# A nanobody against an AraC-type arabinose-binding domain

An exposed protein strand poses a mixed chemical problem: its backbone offers hydrogen bonds, while its side chains put greasy and charged groups close together, and a binder must replace the water around them with suitable partners. Here the target is a bacterial AraC-type arabinose-binding/dimerisation domain-containing protein, and the binder is a nanobody. All structures and binding effects are computational predictions rather than laboratory measurements.

Target: MIKAYKLYTDATGNSKVVKGYVPDRQHLPAHQLEFKETPSPAAYDWHPAPCLQYVLTLSGQLEFTTSAAQVFLLKPGDVLLAADLTGAGHKWRLLDDTPWRRAYIRLHSLEDAGFIEDQEQDPL

Starting nanobody: QVQLVESGGGLVQAGGSLRLSCAASGFTGEVWRMEWYRQAPGKEREGVWGTDRDGHGTRYADSVKGRFTISRDNAKNTVYLQMNSLKPEDTAVYYCNVLERIREDIFQSYWGQGTQVTVSA

In silico complex, binder last:
Amino acid sequence: MIKAYKLYTDATGNSKVVKGYVPDRQHLPAHQLEFKETPSPAAYDWHPAPCLQYVLTLSGQLEFTTSAAQVFLLKPGDVLLAADLTGAGHKWRLLDDTPWRRAYIRLHSLEDAGFIEDQEQDPL
Amino acid sequence: QVQLVESGGGLVQAGGSLRLSCAASGFTGEVWRMEWYRQAPGKEREGVWGTDRDGHGTRYADSVKGRFTISRDNAKNTVYLQMNSLKPEDTAVYYCNVLERIREDIFQSYWGQGTQVTVSA
Repeated sequence: MIKAYKLYTDATGNSKVVKGYVPDRQHLPAHQLEFKETPSPAAYDWHPAPCLQYVLTLSGQLEFTTSAAQVFLLKPGDVLLAADLTGAGHKWRLLDDTPWRRAYIRLHSLEDAGFIEDQEQDPL
Repeated sequence: QVQLVESGGGLVQAGGSLRLSCAASGFTGEVWRMEWYRQAPGKEREGVWGTDRDGHGTRYADSVKGRFTISRDNAKNTVYLQMNSLKPEDTAVYYCNVLERIREDIFQSYWGQGTQVTVSA
């Protein structure tokens, strides 16, 4: 199992985050790959995901905040499915001195992502 | 219901000291991080200090190095900011921010109403 986060827009228009995974050895259809680097210090204010995409973090540690005021960290090796395509979205800031190096993998549809949400029996 | 109660602000002469506190109550989940932010007139809100439940602190503002210290009382869910050698540049509204754990590594953020700190020359 490969741990992943998913950002999504809820029925009220707020961005939220859930945990899940991408299954091992699964072929996923995709149509664009972009590598990107953002030097430290860096932050980016409220925005929705520009398109449905995976974000694979290769370096840097980031704090993400959703419009529902949820907070999580992206660290090297973390996988993010950005699917909060509407509303105020999320913001992020780079927490350390290492540039955020990542790959973006654009998807046609959420069905193509292969993301499986964790089954949570107990809240915090 | 969640409540964040900030106190300890006020007017002080340069070189003086203040101790801010923020008491957090009404949380059903673990209060993981407690942080101090400040916003000076005409400026964006900036981080000052934060600490987690294990006492691991993060100083966000280089300008307060050696002058401010953070501490936390887990039994009271209260965070303190000891501010020494205050300068007029420290004049701001100081805000408490709390991260409640809702999952292993996902948190809910809450903000206090702020407490004014004014440092006169």

Numbering runs sequentially along each chain, without an antibody scheme. The nanobody initially engages through CDR3, whose Phe107 and Ser109 pair backbone to backbone with target Val71 and Ala69. Every mutation is in the binder, and each design is compared with the parent sequence, the best one so far.

## CDR3 beside target Tyr5 and Lys19

If I102L+R103H+D105M is applied, predicted binding goes down sharply. In the parent, Ile102 rests on target Gln70, Arg103 forms a salt bridge with Glu120, and Asp105 bonds to Tyr5 and Lys19. The variant has no reliable pose. Losing both charges may matter, but the mutations cannot be separated.

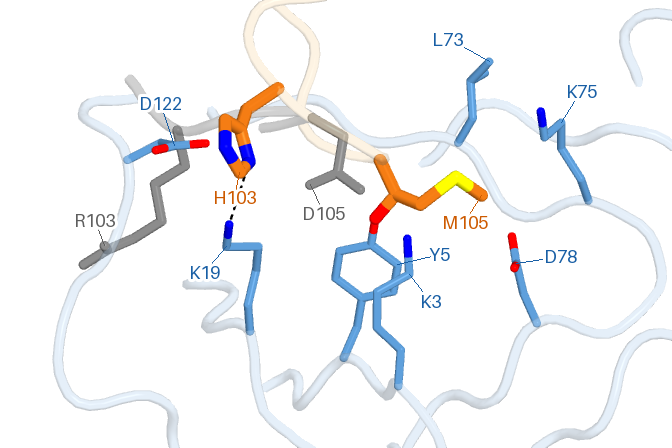
D105M and R103H near target Tyr5, Lys19 and Leu73, with old side chains gray, new ones orange and target residues blue. Only one of the repeated predictions is pictured each time, with dashes for its possible hydrogen bonds; a bond that most other predictions lack is treated as absent in the text.

Adding I106V should make binding much weaker. Ile106 lies against target Val17, Val18 and Lys19, and with valine the model cannot settle on a complex. Only one methylene group is lost, which suggests a closely fitted hydrophobic contact.

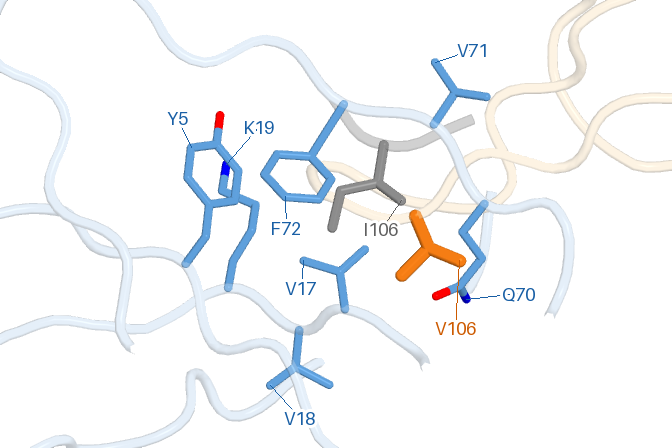
I106V laid onto the parent's pose, beside target Val17, Val18 and Lys19.

Following I106M+Q108G, the nanobody is predicted to bind far less tightly. Methionine trades isoleucine's branching for a flexible chain, and glycine removes the amide that hydrogen-bonds to the target backbone at Ala68 and Ala69. Either could explain why no dependable pose emerges.

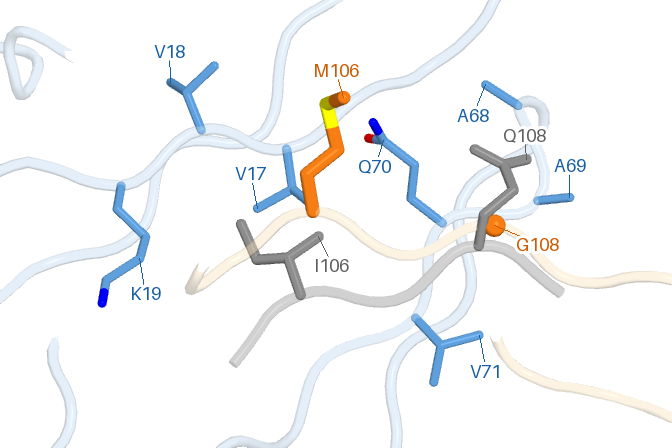
I106M+Q108G overlaid on the parent's pose, near target Val17, Ala68 and Ala69.

With I106D installed, the design is expected to be a much poorer binder. No convincing complex forms. Although target Lys19 is nearby, aspartate would put a charge against the valines that isoleucine covers, probably at a high cost in lost hydration.

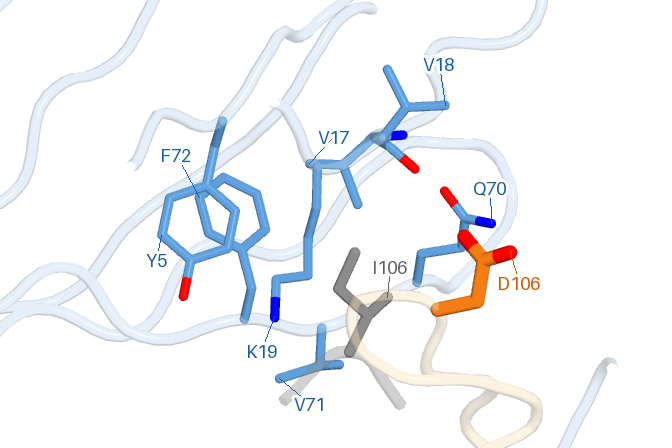
I106D placed on the parent's pose, among target Val17, Val18 and Lys19.

## The strand pairing at target Ala69 and Val71

The F107G variant's modelled engagement fades severely. Phe107 both packs against target Val71 and pairs with its backbone. Glycine could keep the hydrogen bonding, yet the pose becomes uncertain, so the side chain probably contributes packing, strand rigidity or both.

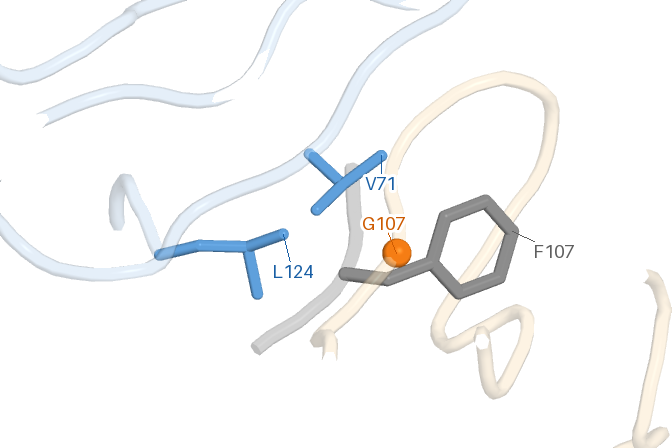
F107G with target Val71 and Leu124.

R101S+D105E+S109N yields a far looser binder in the prediction. Arg101 has no steady contact to lose, but glutamate lengthens the side chain facing target Tyr5 and Lys19, and asparagine enlarges the one on Ala69. Without a trustworthy pose, the cause stays open.

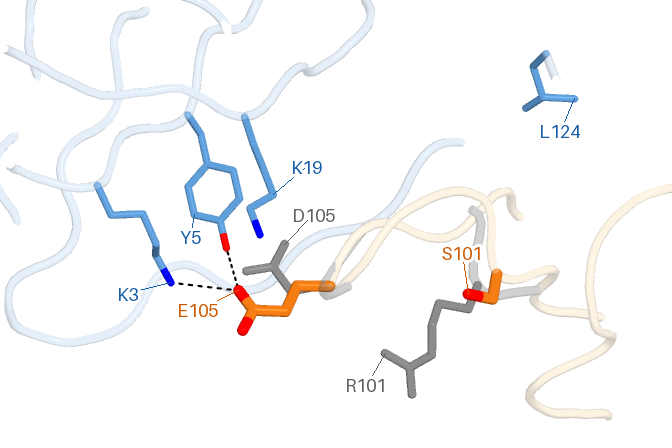
D105E and R101S near target Tyr5, Lys19 and Leu124.

If G29T+F107Y+S109M is applied, computed binding goes up, and this becomes the parent sequence. Thr29 in CDR1 reaches target Pro123, where glycine made no lasting contact. Tyr107 preserves the Val71 interactions, and Met109 keeps the Ala69 pairing while extending onto Val71. Binder Glu104 gains a backbone hydrogen bond to Lys19, while Asp105 loses its bond to Tyr5. Extra packing plausibly helps, though no mutation is isolated.

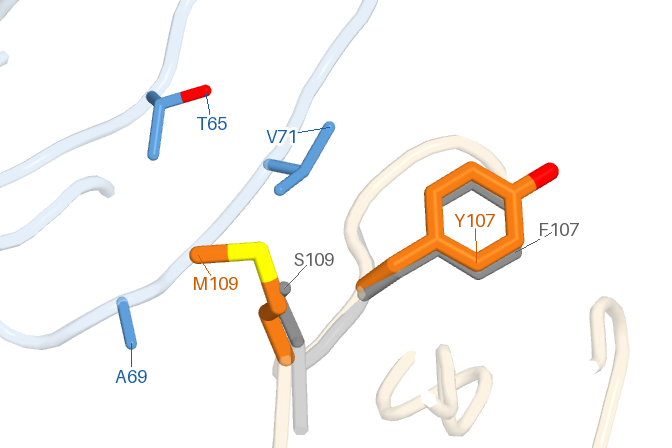
F107Y and S109M beside target Thr65, Ala69 and Val71.

Adding Y107F should leave binding about the same. Both rings cover target Val71 with the backbone pairing intact, and the Asp105 bond returns as the Glu104 bond goes. Tyrosine stays, but the preceding gain probably owes little to its hydroxyl.

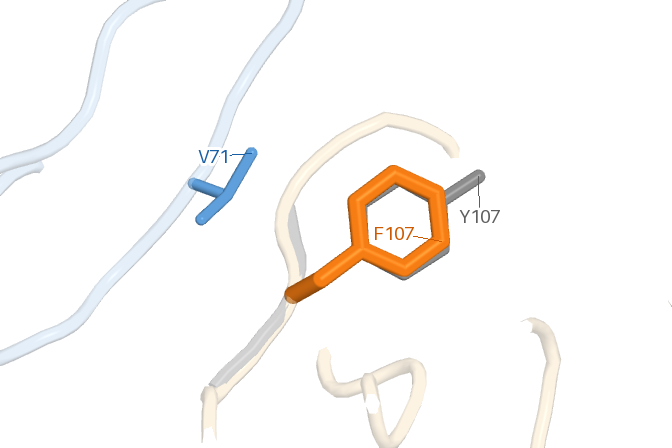
Y107F against target Val71.

## Around target Tyr5, Val17 and Leu73

Following D105N, the nanobody is predicted to bind more tightly, and the mutation is kept. Asp105 only grazes the target in this parent. Asn105 packs against target Tyr5 and Leu73 and hydrogen-bonds to both, to the latter through its backbone. An amide can donate hydrogen bonds and is cheaper to bury than a carboxylate, which may outweigh the accompanying loss of binder Arg103's salt bridge to Glu120.

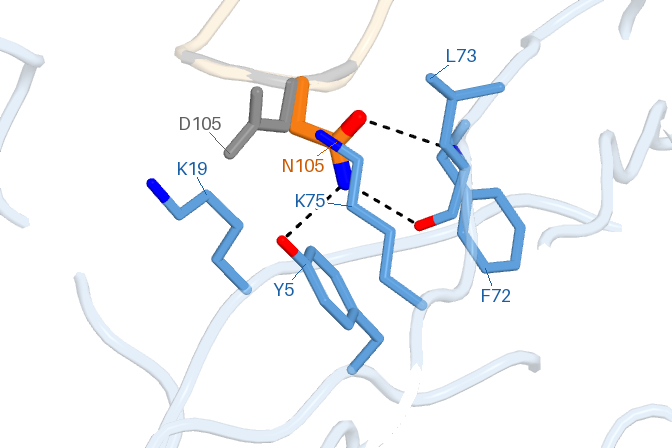
D105N among target Tyr5, Lys19 and Leu73.

With L99M+I106Q installed, the design is expected to be a greatly inferior binder. Leu99 normally touches target Val71, and glutamine brings a polar group to the Val17 patch. No firm pose results. Earlier designs make position 106 the likelier cause, without clearing Met99.

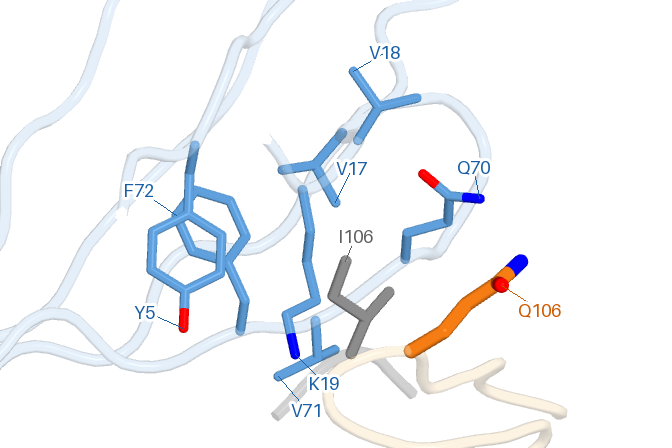
I106Q superimposed on the parent's pose, near target Val17, Val18 and Lys19.

The N105F variant's predicted engagement weakens. Phenylalanine gives up asparagine's hydrogen bonds and merely brushes target Tyr5, Leu73 and their neighbours. This spot appears to reward a fitted polar group over hydrophobic bulk.

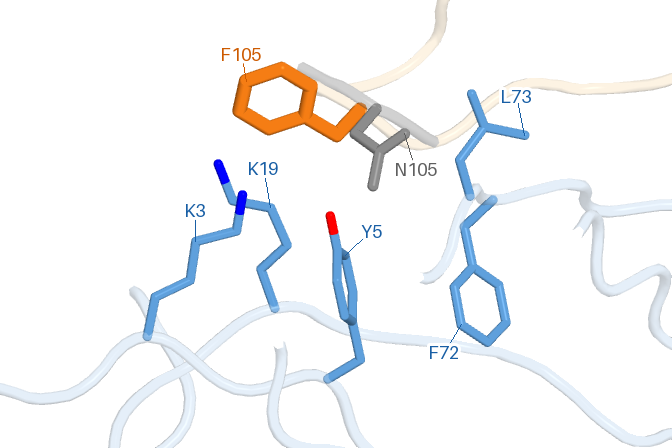
N105F near target Tyr5, Phe72 and Leu73.

N105S+Y107H+M109R gives a much looser binder in the model. Ser105 still bonds to target Tyr5 but loses Leu73, and His107 keeps the backbone pairing without packing on Val71. Arg109 adds a salt bridge to target Glu63 and binder Gln108 settles against Ala69, apparently too little to offset those losses.

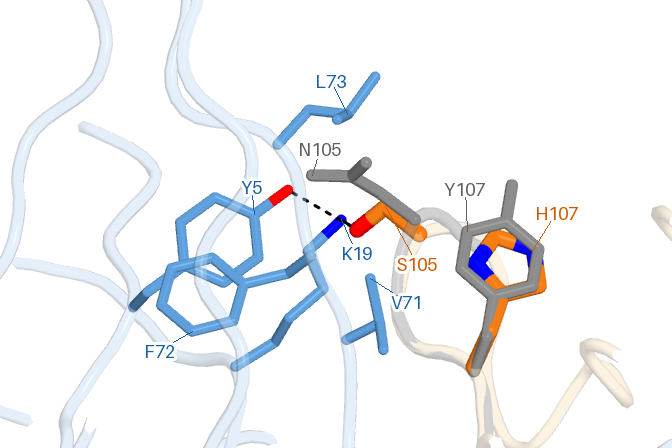
N105S and Y107H beside target Tyr5, Val71 and Leu73.

If I106F is applied, predicted binding drops steeply. The ring contacts target Tyr5 and Val17 instead of spanning Val17 to Lys19. Binder Asn105 loses its Leu73 hydrogen bond, Met109 shifts from Val71 to Thr65, and Arg33 pairs with target Glu63 while approaching the like-charged Arg93. The larger side chain seems to displace the loop, so hydrophobicity alone is insufficient.

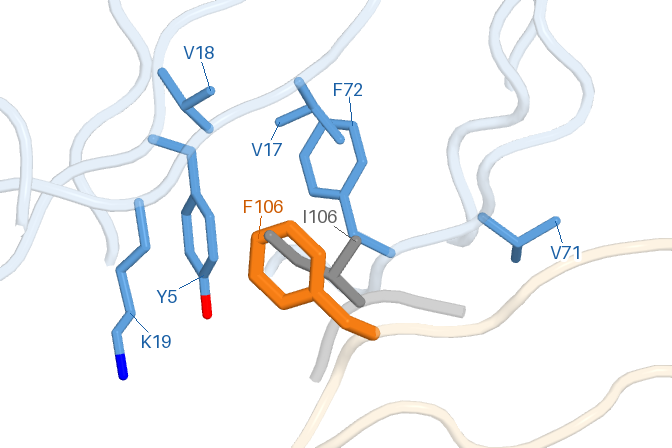
I106F among target Tyr5, Val17, Val18 and Lys19.

Adding L99K+R101N+N105R should weaken binding greatly. Arg101 only skims target Asp122, but the other two mutations put long, charged chains where Leu99 covers Val71 and Asn105 fits against Tyr5 and Leu73. Either could be disruptive, and no pose is secure enough to tell.

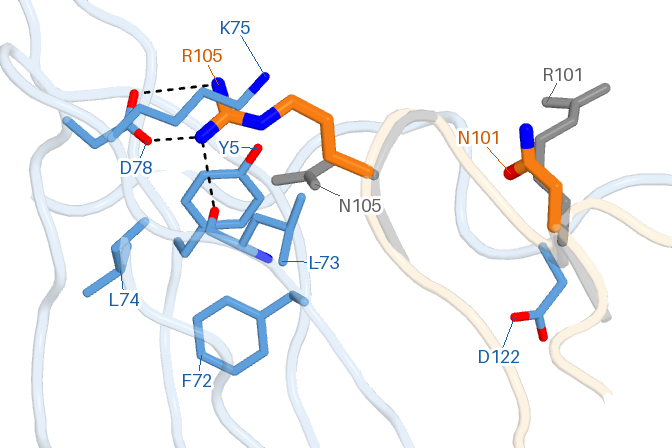
N105R and R101N near target Tyr5, Leu73 and Asp122.

## Target Val71 and its surroundings

Following Y107F, now alongside Asn105, the nanobody is predicted to bind about as tightly as its parent. Packing and pairing with target Val71 are unchanged, again suggesting that the hydroxyl is dispensable. Tyr107 is retained.

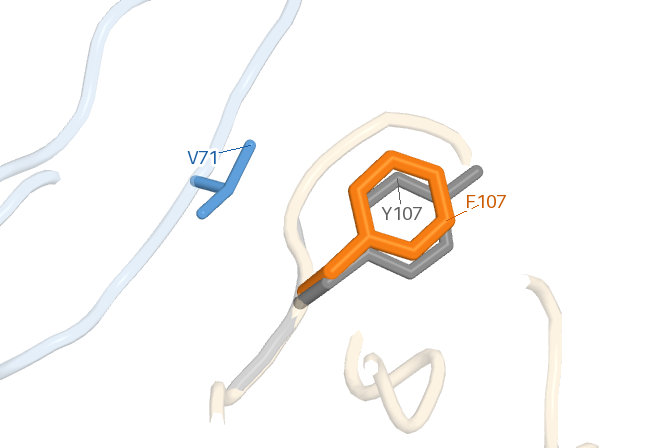
Y107F beside target Val71.

With M109A installed, the design is expected to be a roughly equivalent binder. Alanine loses the contact with target Val71 but still packs and pairs with Ala69. The backbone seems to do most of the work here, and the parent keeps methionine.

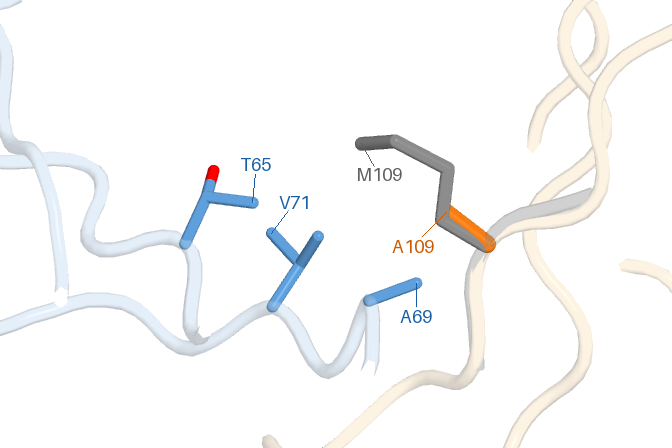
M109A with target Thr65, Ala69 and Val71.

The R101T+M109E variant's computed engagement strengthens, making it the new parent sequence. Thr101 packs against target Leu124, whereas arginine scarcely reached Asp122. Glu109 preserves methionine's contacts with Ala69 and Val71. Binder Arg33 gains a salt bridge to target Glu63, though close to Arg93. The new packing or the altered charge could help, and neither mutation is tested alone.

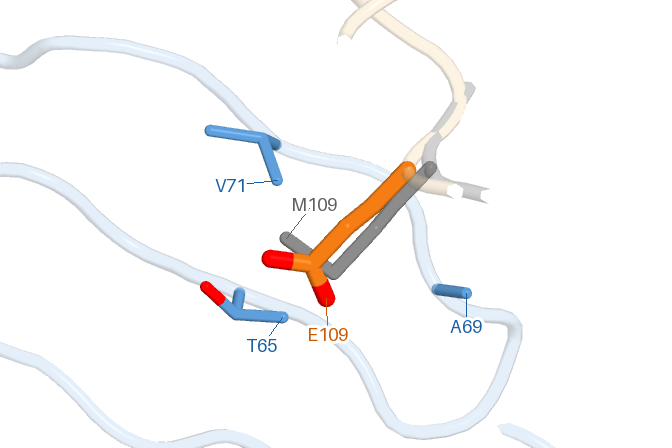
M109E beside target Thr65, Ala69 and Val71.

I102L yields a binder predicted to match the parent, so isoleucine stays. Both isomers rest on target Gln70, a contact seemingly indifferent to branching. This makes I102L an unlikely cause of the first design's large loss.

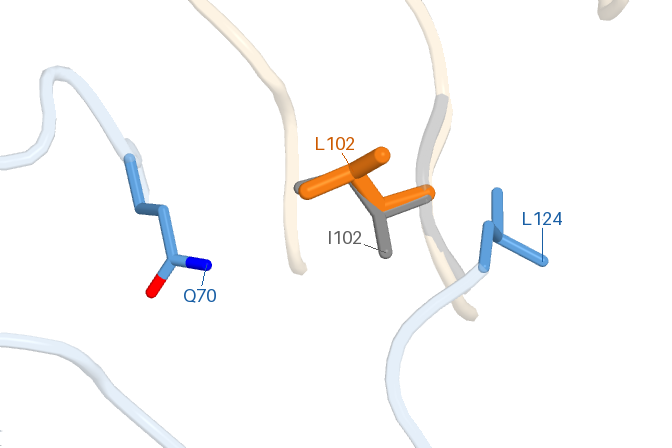
I102L near target Gln70 and Leu124.

## The whole interface

The best design carries G29T+R101T+D105N+F107Y+S109E. It is predicted to bind far better than the starting nanobody, with moderate confidence in the modelled interface.

Final nanobody: QVQLVESGGGLVQAGGSLRLSCAASGFTTEVWRMEWYRQAPGKEREGVWGTDRDGHGTRYADSVKGRFTISRDNAKNTVYLQMNSLKPEDTAVYYCNVLETIRENIYQEYWGQGTQVTVSA

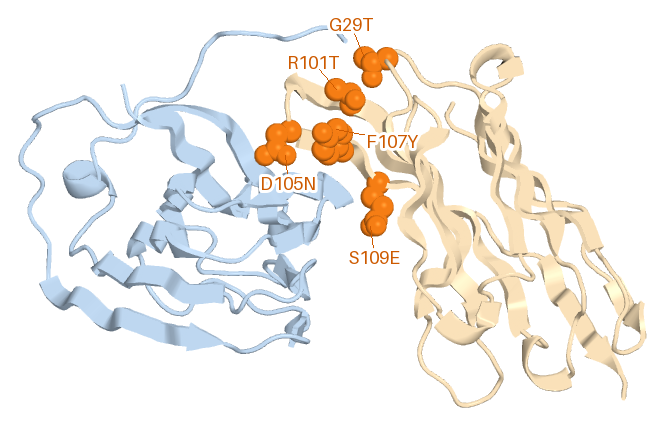
The final complex, with the target pale blue, the binder pale orange and side chains that differ from the start as orange spheres.

The predictions favor a CDR3 that pairs its backbone with target Ala69 and Val71 and anchors closely fitted side chains alongside. Binder position 106 wants isoleucine against Val17, Val18 and Lys19. Position 107 wants phenylalanine or tyrosine over Val71, and 105 does best with asparagine bonding to Tyr5 and Leu73. Leu99 and Gln108 are worth keeping, though neither is changed alone. There is more freedom at 102, which accepts leucine, and at 109, which accepts alanine, methionine or, together with Thr101, glutamate.

The models argue against shrinking, enlarging or charging residue 106, removing the ring at 107, putting a bulky hydrophobe at 105, and giving up central packing for an outlying salt bridge.